# Substitutions in a minibinder for an Arcicella amidase

The target is a permuted papain-like amidase of the YaeF/Yiix C92 family from Arcicella.

Target sequence: MAVRGEWVHCEIVFNEKNNVRASAWDKSGVEFRNWEYIHYPERFELYPLPSEYWLEAYRICQAQVGTKYDRLGVIGMMYKIPVFNNERNFCSKLCYETIQNYTSLDLPIERSSLVTPLMMRRMIINQGIKPVPLSVLNQ

Starting binder: QVVDLENMTEREYEDLIEELMNGELGMTPEEKKEKRKKQTLSVAEVDEIVIENGGDNVKLYIFFLFDPV

Structure prediction before any mutation:
């Protein structure tokens, strides 16, 4: 069976001079990185978020810096409930938790560890938000 | 075209995604390490960038990466 592609990653971008992105990676955890996307525009879609919450979004991401992905669902194991966490969800978990807490967007209620990049994208689209050109990030 | 997905672990796949995000395709391990060190911002660096522009409106976006494989 052929695999034709999939939405595999998402991050929140704070657009200012250097375009700071909040990244969640299995090995390095949550951290901030600069953005360098000029060579891959066809692989990205960019969606605007309500920007009046930028400082709150920044503080939520900042508070998570250094957090590592819980591969085995330690909380579930502590309660003797089998939990199977998909490490590909760590990036979208960060995005969902950030957006859900400090914006007026009416996102579906989901357990954040189960939110995939595909689900996160559908949540954004279902809010009526349309993608914008990557050029808004001062490429 | 059929890709042998059984030979790609979750770790290998995340490495590929990170390489795409960081512009690291084709780099040696040493080059990737050095680039990631330069790209990673400390809390103090981010505070300076974000807070230094405190009079400016920071714009928020979410982006999504598509892997055509």
């Amino acid at each position: 069976m052929a695999v034709r592609g999939e939405w595999v990653h998402c991050e929140i971008v704070f657009n200012e001079k250097n375009n700071v992105r909040a990244s969640a990676w299995d090995k390095s955890g949550v951290e901030f990185r600069n953005w360098e996307y000029i060579h891959y525009p066809e692989r990205f879609e960019l969606y605007p978020l309500p920007s009046e919450y930028w400082l709150e979004a920044y503080r939520i991401c900042q508070a998570q810096v250094g957090t590592k992905y819980d591969r085995l669902g330690v909380i579930g194991m502590m309660y003797k409930i089998p939990v199977f966490n998909n490490e590909r969800n760590f990036c979208s978990k960060l995005c969902y938790e950030t957006i859900q807490n400090y914006t007026s967007l009416d996102l579906p209620i989901e357990r954040s560890s189960l939110v995939t990049p595909l689900m996160m994208r559908r949540m954004i689209i279902n809010q009526g938000i349309k993608p914008v050109p990557l050029s808004v990030l001062n490429q | 075209q059929v890709v042998d997905l059984e030979n790609m672990t979750e770790r290998e796949y995340e490495d590929l995604i990170e390489e795409l995000m960081n512009g690291e395709l084709g780099m040696t391990p040493e080059e990737k390490k050095e680039k990631r060190k330069k790209q990673t911002l400390s809390v103090a660096e981010v505070d300076e960038i974000v807070i230094e522009n405190g009079g400016d409106n920071v714009k928020l976006y979410i982006f999504f990466l598509f892997d055509p494989v």

All structures and binding effects here are computed, not measured.

## The binder's strand and helices

Q: Would a candidate changing valine 50 to methionine and tyrosine 61 to leucine bind better or worse than the starting binder?

A: Neither; predicted binding is similar, so the start remains the incumbent, the best design so far. Met50, in helix 3, adds target Phe14, while strand residue Leu61 loses tyrosine's contacts, including target Pro48 and Val136. The binder also shifts, obscuring each substitution's effect.

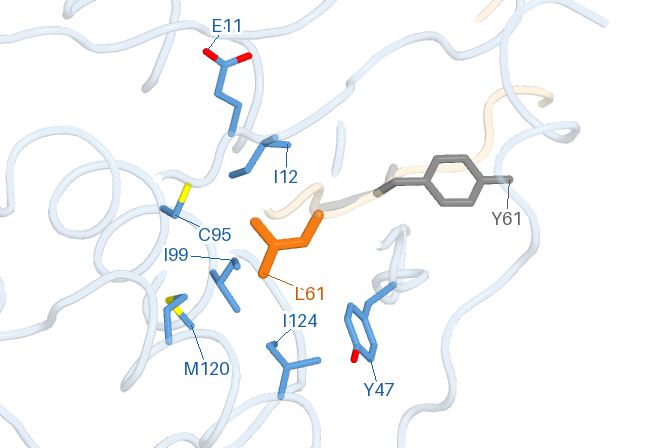
Tyrosine 61 (gray) to leucine (orange), with target residues including Glu11 and Tyr47 in blue. Only one of the repeated predictions is pictured each time, with dashes for its possible hydrogen bonds; only those that persist from model to model count as bonds in the text.

Q: Is changing leucine 5 to isoleucine and arginine 11 to lysine likely to hurt the interaction?

A: No, it probably stays the same. Binder loop position 5 has no lasting contact either way, and Lys11, in helix 1, keeps a positive charge near target Lys27.

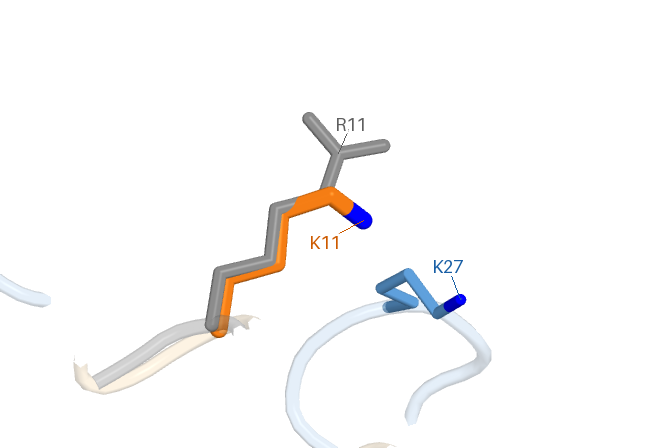
Arginine 11 to lysine, beside target Lys27.

Q: True or false: changing isoleucine 62 to leucine and phenylalanine 63 to leucine would cost some binding.

A: False; predicted binding is retained. Leu62 trades target Cys10 for Ile99, and Leu63 loses target Val13 and Trp35. Both strand positions keep their backbone hydrogen bonds, which may explain the tolerance.

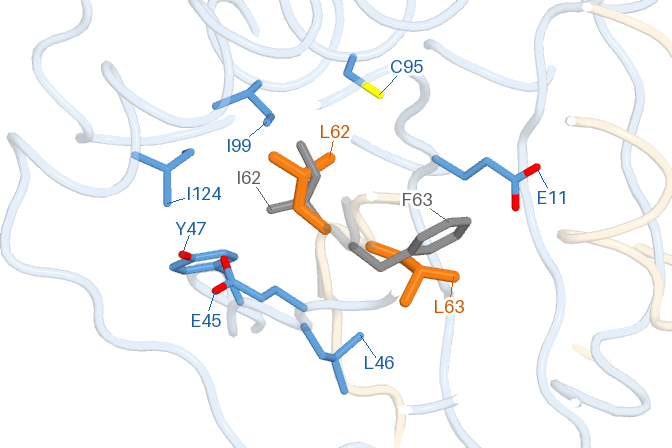
Isoleucine 62 and phenylalanine 63 to leucine, with target Leu46, Tyr47 and Ile99.

Q: Does changing leucine 20 to glutamate and valine 46 to lysine reduce affinity?

A: No, predicted affinity holds. Glu20, in helix 1, forms a salt bridge with target Arg43, while Lys46, in helix 3, still meets target Phe32 but stops packing against Tyr58. The effects may cancel, or both be small.

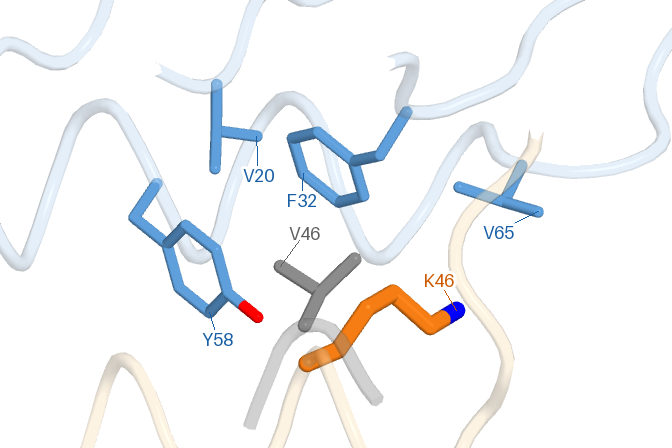
Valine 46 to lysine, with target Phe32 and Tyr58.

Q: Would you expect arginine 11 to tyrosine to destabilise the complex?

A: No, modelled stability is about the same. Tyr11 still lies against target Lys27 without the like charge, suggesting that this repulsion costs little.

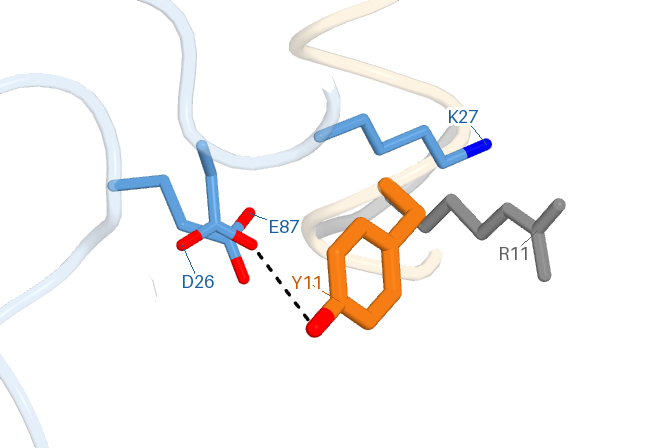
Arginine 11 to tyrosine, with target Asp26, Lys27 and Glu87.

Q: Suppose valine 50 to leucine were introduced. What would happen to binding?

A: It is predicted to improve, and this candidate becomes the incumbent. Leu50 keeps valine's contacts with target Trp54 and Tyr58 and also reaches Phe14 and Val20, probably filling this hydrophobic patch more fully. The earlier methionine misses target Val20, though its companion substitution clouds the comparison.

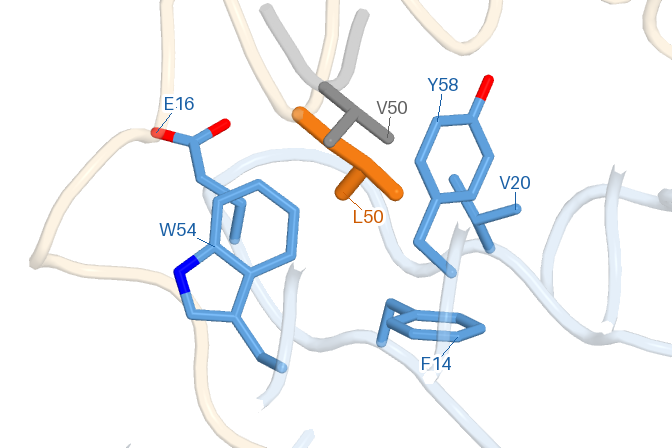
Valine 50 to leucine, among target Phe14, Val20, Trp54 and Tyr58.

Q: Would changing isoleucine 49 to histidine and valine 69 to serine give better or worse binding than the incumbent's?

A: Neither, by prediction. His49, in helix 3, touches target Asn18 instead of Val20, and the binder's last residue loses only a glancing contact with target Gly5.

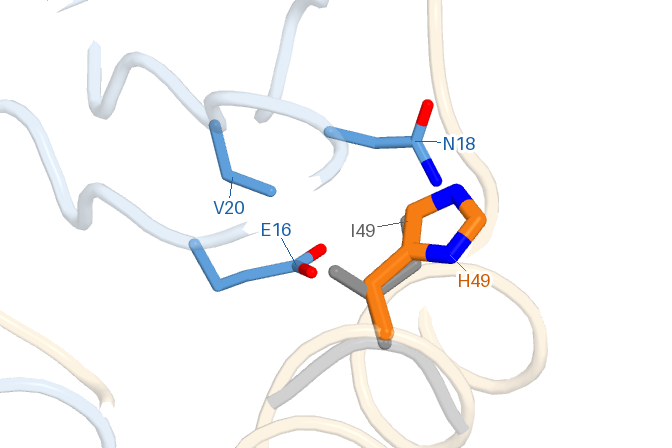
Isoleucine 49 to histidine, with target Glu16, Asn18 and Val20.

Q: Could changing valine 43 to methionine and leucine 60 to phenylalanine hurt the interaction?

A: Little change is predicted. Met43, in helix 3, adds target Val65. On the strand, Phe60 adds target Pro50, Tyr53 and Ala57 but loses a hydrogen bond to Ser51. Extra contact need not mean tighter binding.

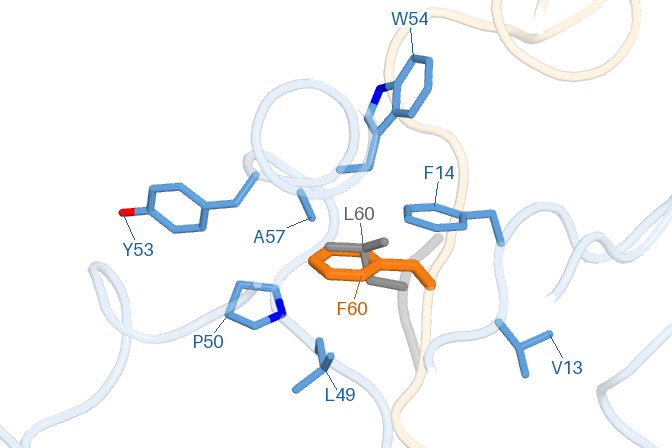
Leucine 60 to phenylalanine, with target Phe14, Pro50 and Trp54.

Q: True or false: changing leucine 65 to glutamine and phenylalanine 66 to tyrosine would cost some binding.

A: True; predicted binding weakens. Gln65 keeps its strand hydrogen bonds but no longer nestles against target Val8, His9 and Arg43, whereas Tyr66 retains phenylalanine's contacts. A polar side chain at 65 is the likelier cause, although neither substitution is tested alone.

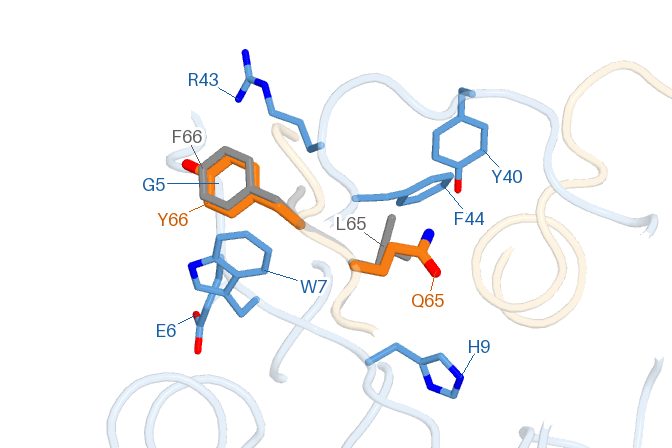
Leucine 65 to glutamine and phenylalanine 66 to tyrosine, with target Trp7, His9 and Phe44.

Q: Does changing leucine 41 to glutamine and phenylalanine 66 to valine reduce affinity?

A: No, computed affinity is similar. Loop residue Gln41 loses target Val20 but hydrogen-bonds to the backbone of Asn34. Val66 still touches target Gly5, Trp7 and Arg43, so the binder's ring seems dispensable.

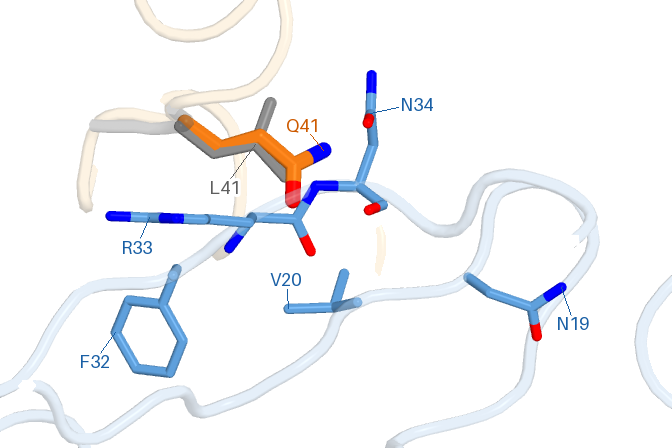
Leucine 41 to glutamine, with target Val20, Phe32 and Asn34.

Q: Would you expect phenylalanine 63 to histidine with phenylalanine 64 to tyrosine to destabilise the complex?

A: No, predicted stability holds. His63 loses target Phe44, while Tyr64 keeps its packing and hydrogen-bonds to the target backbone at Met120 and Arg121, possibly compensating.

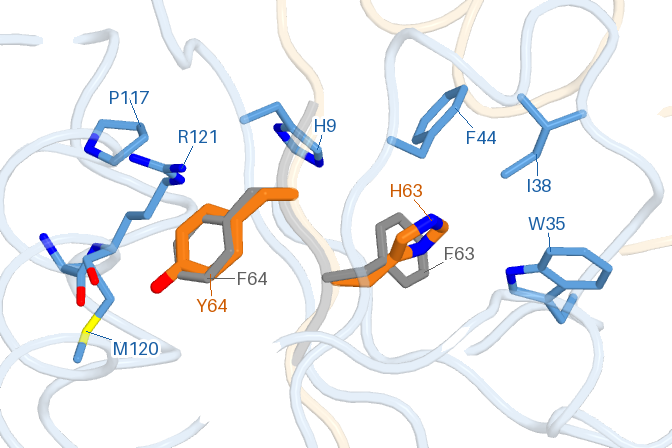
Phenylalanine 63 to histidine and phenylalanine 64 to tyrosine, with target Trp35, Met120 and Arg121.

Q: Suppose the substitution is valine 43 to leucine. What happens to binding?

A: Little change is expected. Leu43 keeps target Gln62 and adds Phe32, but as with methionine, a larger side chain brings no evident benefit.

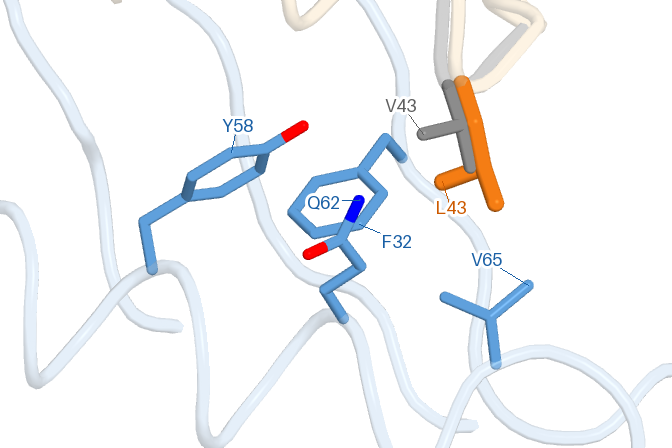
Valine 43 to leucine, with target Phe32 and Gln62.

## The strand and the loop after helix 1

Q: Would a candidate changing glycine 23 to leucine and aspartate 67 to isoleucine bind better or worse than the incumbent?

A: Better, by prediction, and both substitutions join Leu50 in the incumbent. Leu23 rests against target His39 and Tyr40, where glycine has no stable contact. Ile67 gives up a salt bridge with target Arg43 but offers a hydrophobic partner to target Val8. Either or both could supply the gain.

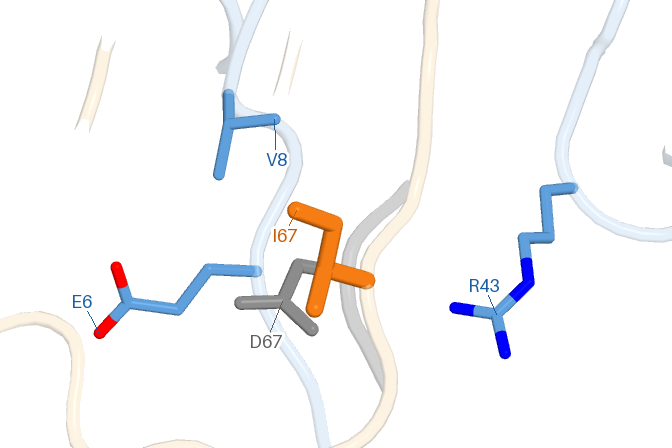
Aspartate 67 to isoleucine, with target Glu6, Val8 and Arg43.

Q: Is changing leucine 23 to proline and phenylalanine 63 to leucine likely to hurt the interaction?

A: No, the modelled interaction is comparable. Pro23 keeps target His39 but loses Tyr40. Leu63 still touches target Trp35 and Phe44, again suggesting that this position needs no ring.

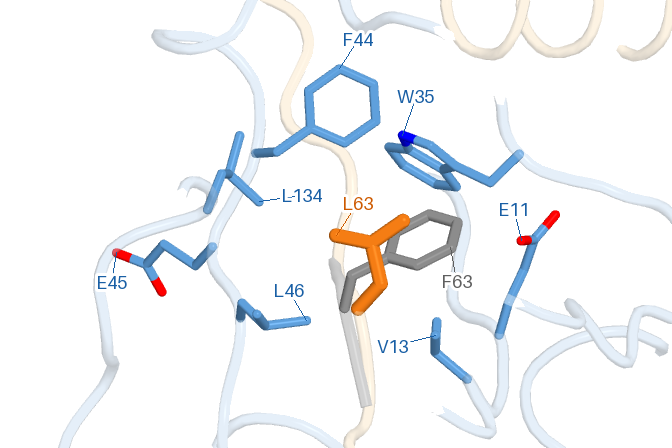
Phenylalanine 63 to leucine, with target Trp35, Phe44 and Leu46.

Q: True or false: isoleucine 62 to leucine alone would cost some binding.

A: False; predicted binding is retained. Leu62 exchanges target Cys10 and Ile12 for Ile99 and Met120, so this hydrophobic pocket apparently accepts either shape.

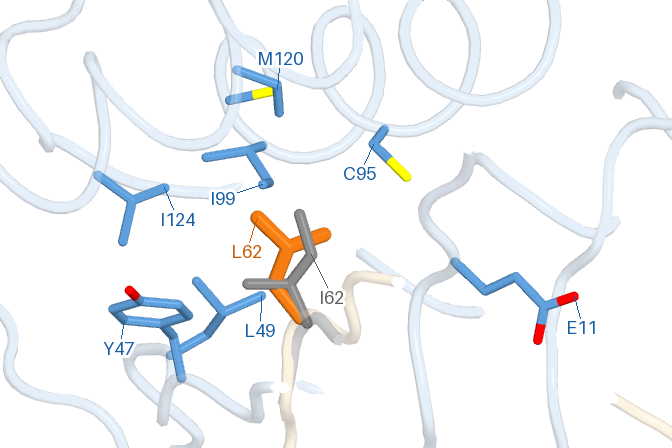
Isoleucine 62 to leucine, among target Cys95, Ile99, Met120 and Ile124.

Q: Does changing leucine 25 to glutamate and phenylalanine 63 to isoleucine reduce affinity?

A: No, it raises predicted affinity, and both enter the incumbent. Leu25 only grazes target Tyr40, whereas Glu25 forms a salt bridge with target Arg43, formerly paired with binder Asp67. Ile63 swaps target His9 for Leu46 and, unlike leucine, keeps Val13; its beta-branched shape also suits strands. Their contributions cannot be separated.

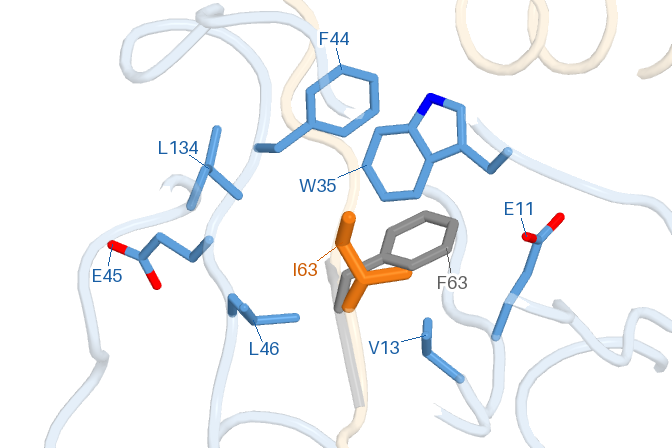
Phenylalanine 63 to isoleucine, with target Val13, Trp35, Phe44 and Leu46.

Q: Would you expect isoleucine 67 to histidine to destabilise the complex?

A: Yes, it is predicted to be less stable. His67 keeps the backbone bond to target Glu6 and the contact with Val8, so its contacts do not explain the loss. Target Val8 may prefer a hydrophobic neighbour, consistent with the earlier replacement of aspartate. Binder Leu20 also loses a hydrogen bond to target Arg43.

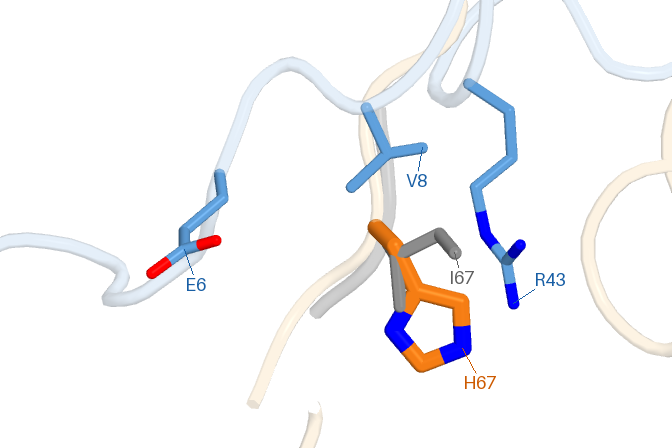
Isoleucine 67 to histidine, with target Glu6, Val8 and Arg43.

## The whole interface

The best design carries glycine 23 to leucine, leucine 25 to glutamate, valine 50 to leucine, phenylalanine 63 to isoleucine and aspartate 67 to isoleucine. It is predicted to bind far better than the start, with a confidently modelled interface.

Final binder: QVVDLENMTEREYEDLIEELMNLEEGMTPEEKKEKRKKQTLSVAEVDEILIENGGDNVKLYIIFLFIPV

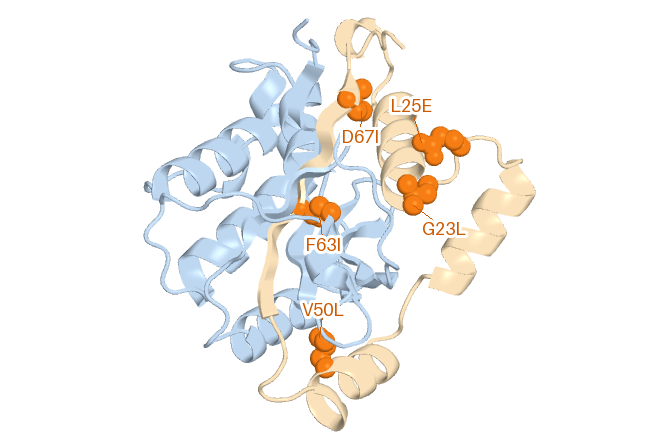
The final complex, with the target pale blue, the binder pale orange and substituted side chains as orange spheres.

The predictions favor a binder strand, residues 59 to 67, that pairs with the target's backbone and presents largely hydrophobic side chains. Aliphatic residues suit positions 62, 63, 65 and 67, and an aromatic ring fits at 64, against target Trp7 and Tyr47. Elsewhere they favor leucine at binder position 50, against target Phe14, Val20, Trp54 and Tyr58, the only gain traced to a single substitution. In the binder's loop, a nonpolar residue at 23 and an acid at 25, facing target Arg43, each accompany a predicted gain.

They argue against polar replacements for binder Ile67 and, less certainly, Leu65, and show no reward for extra bulk at binder positions 43 and 60.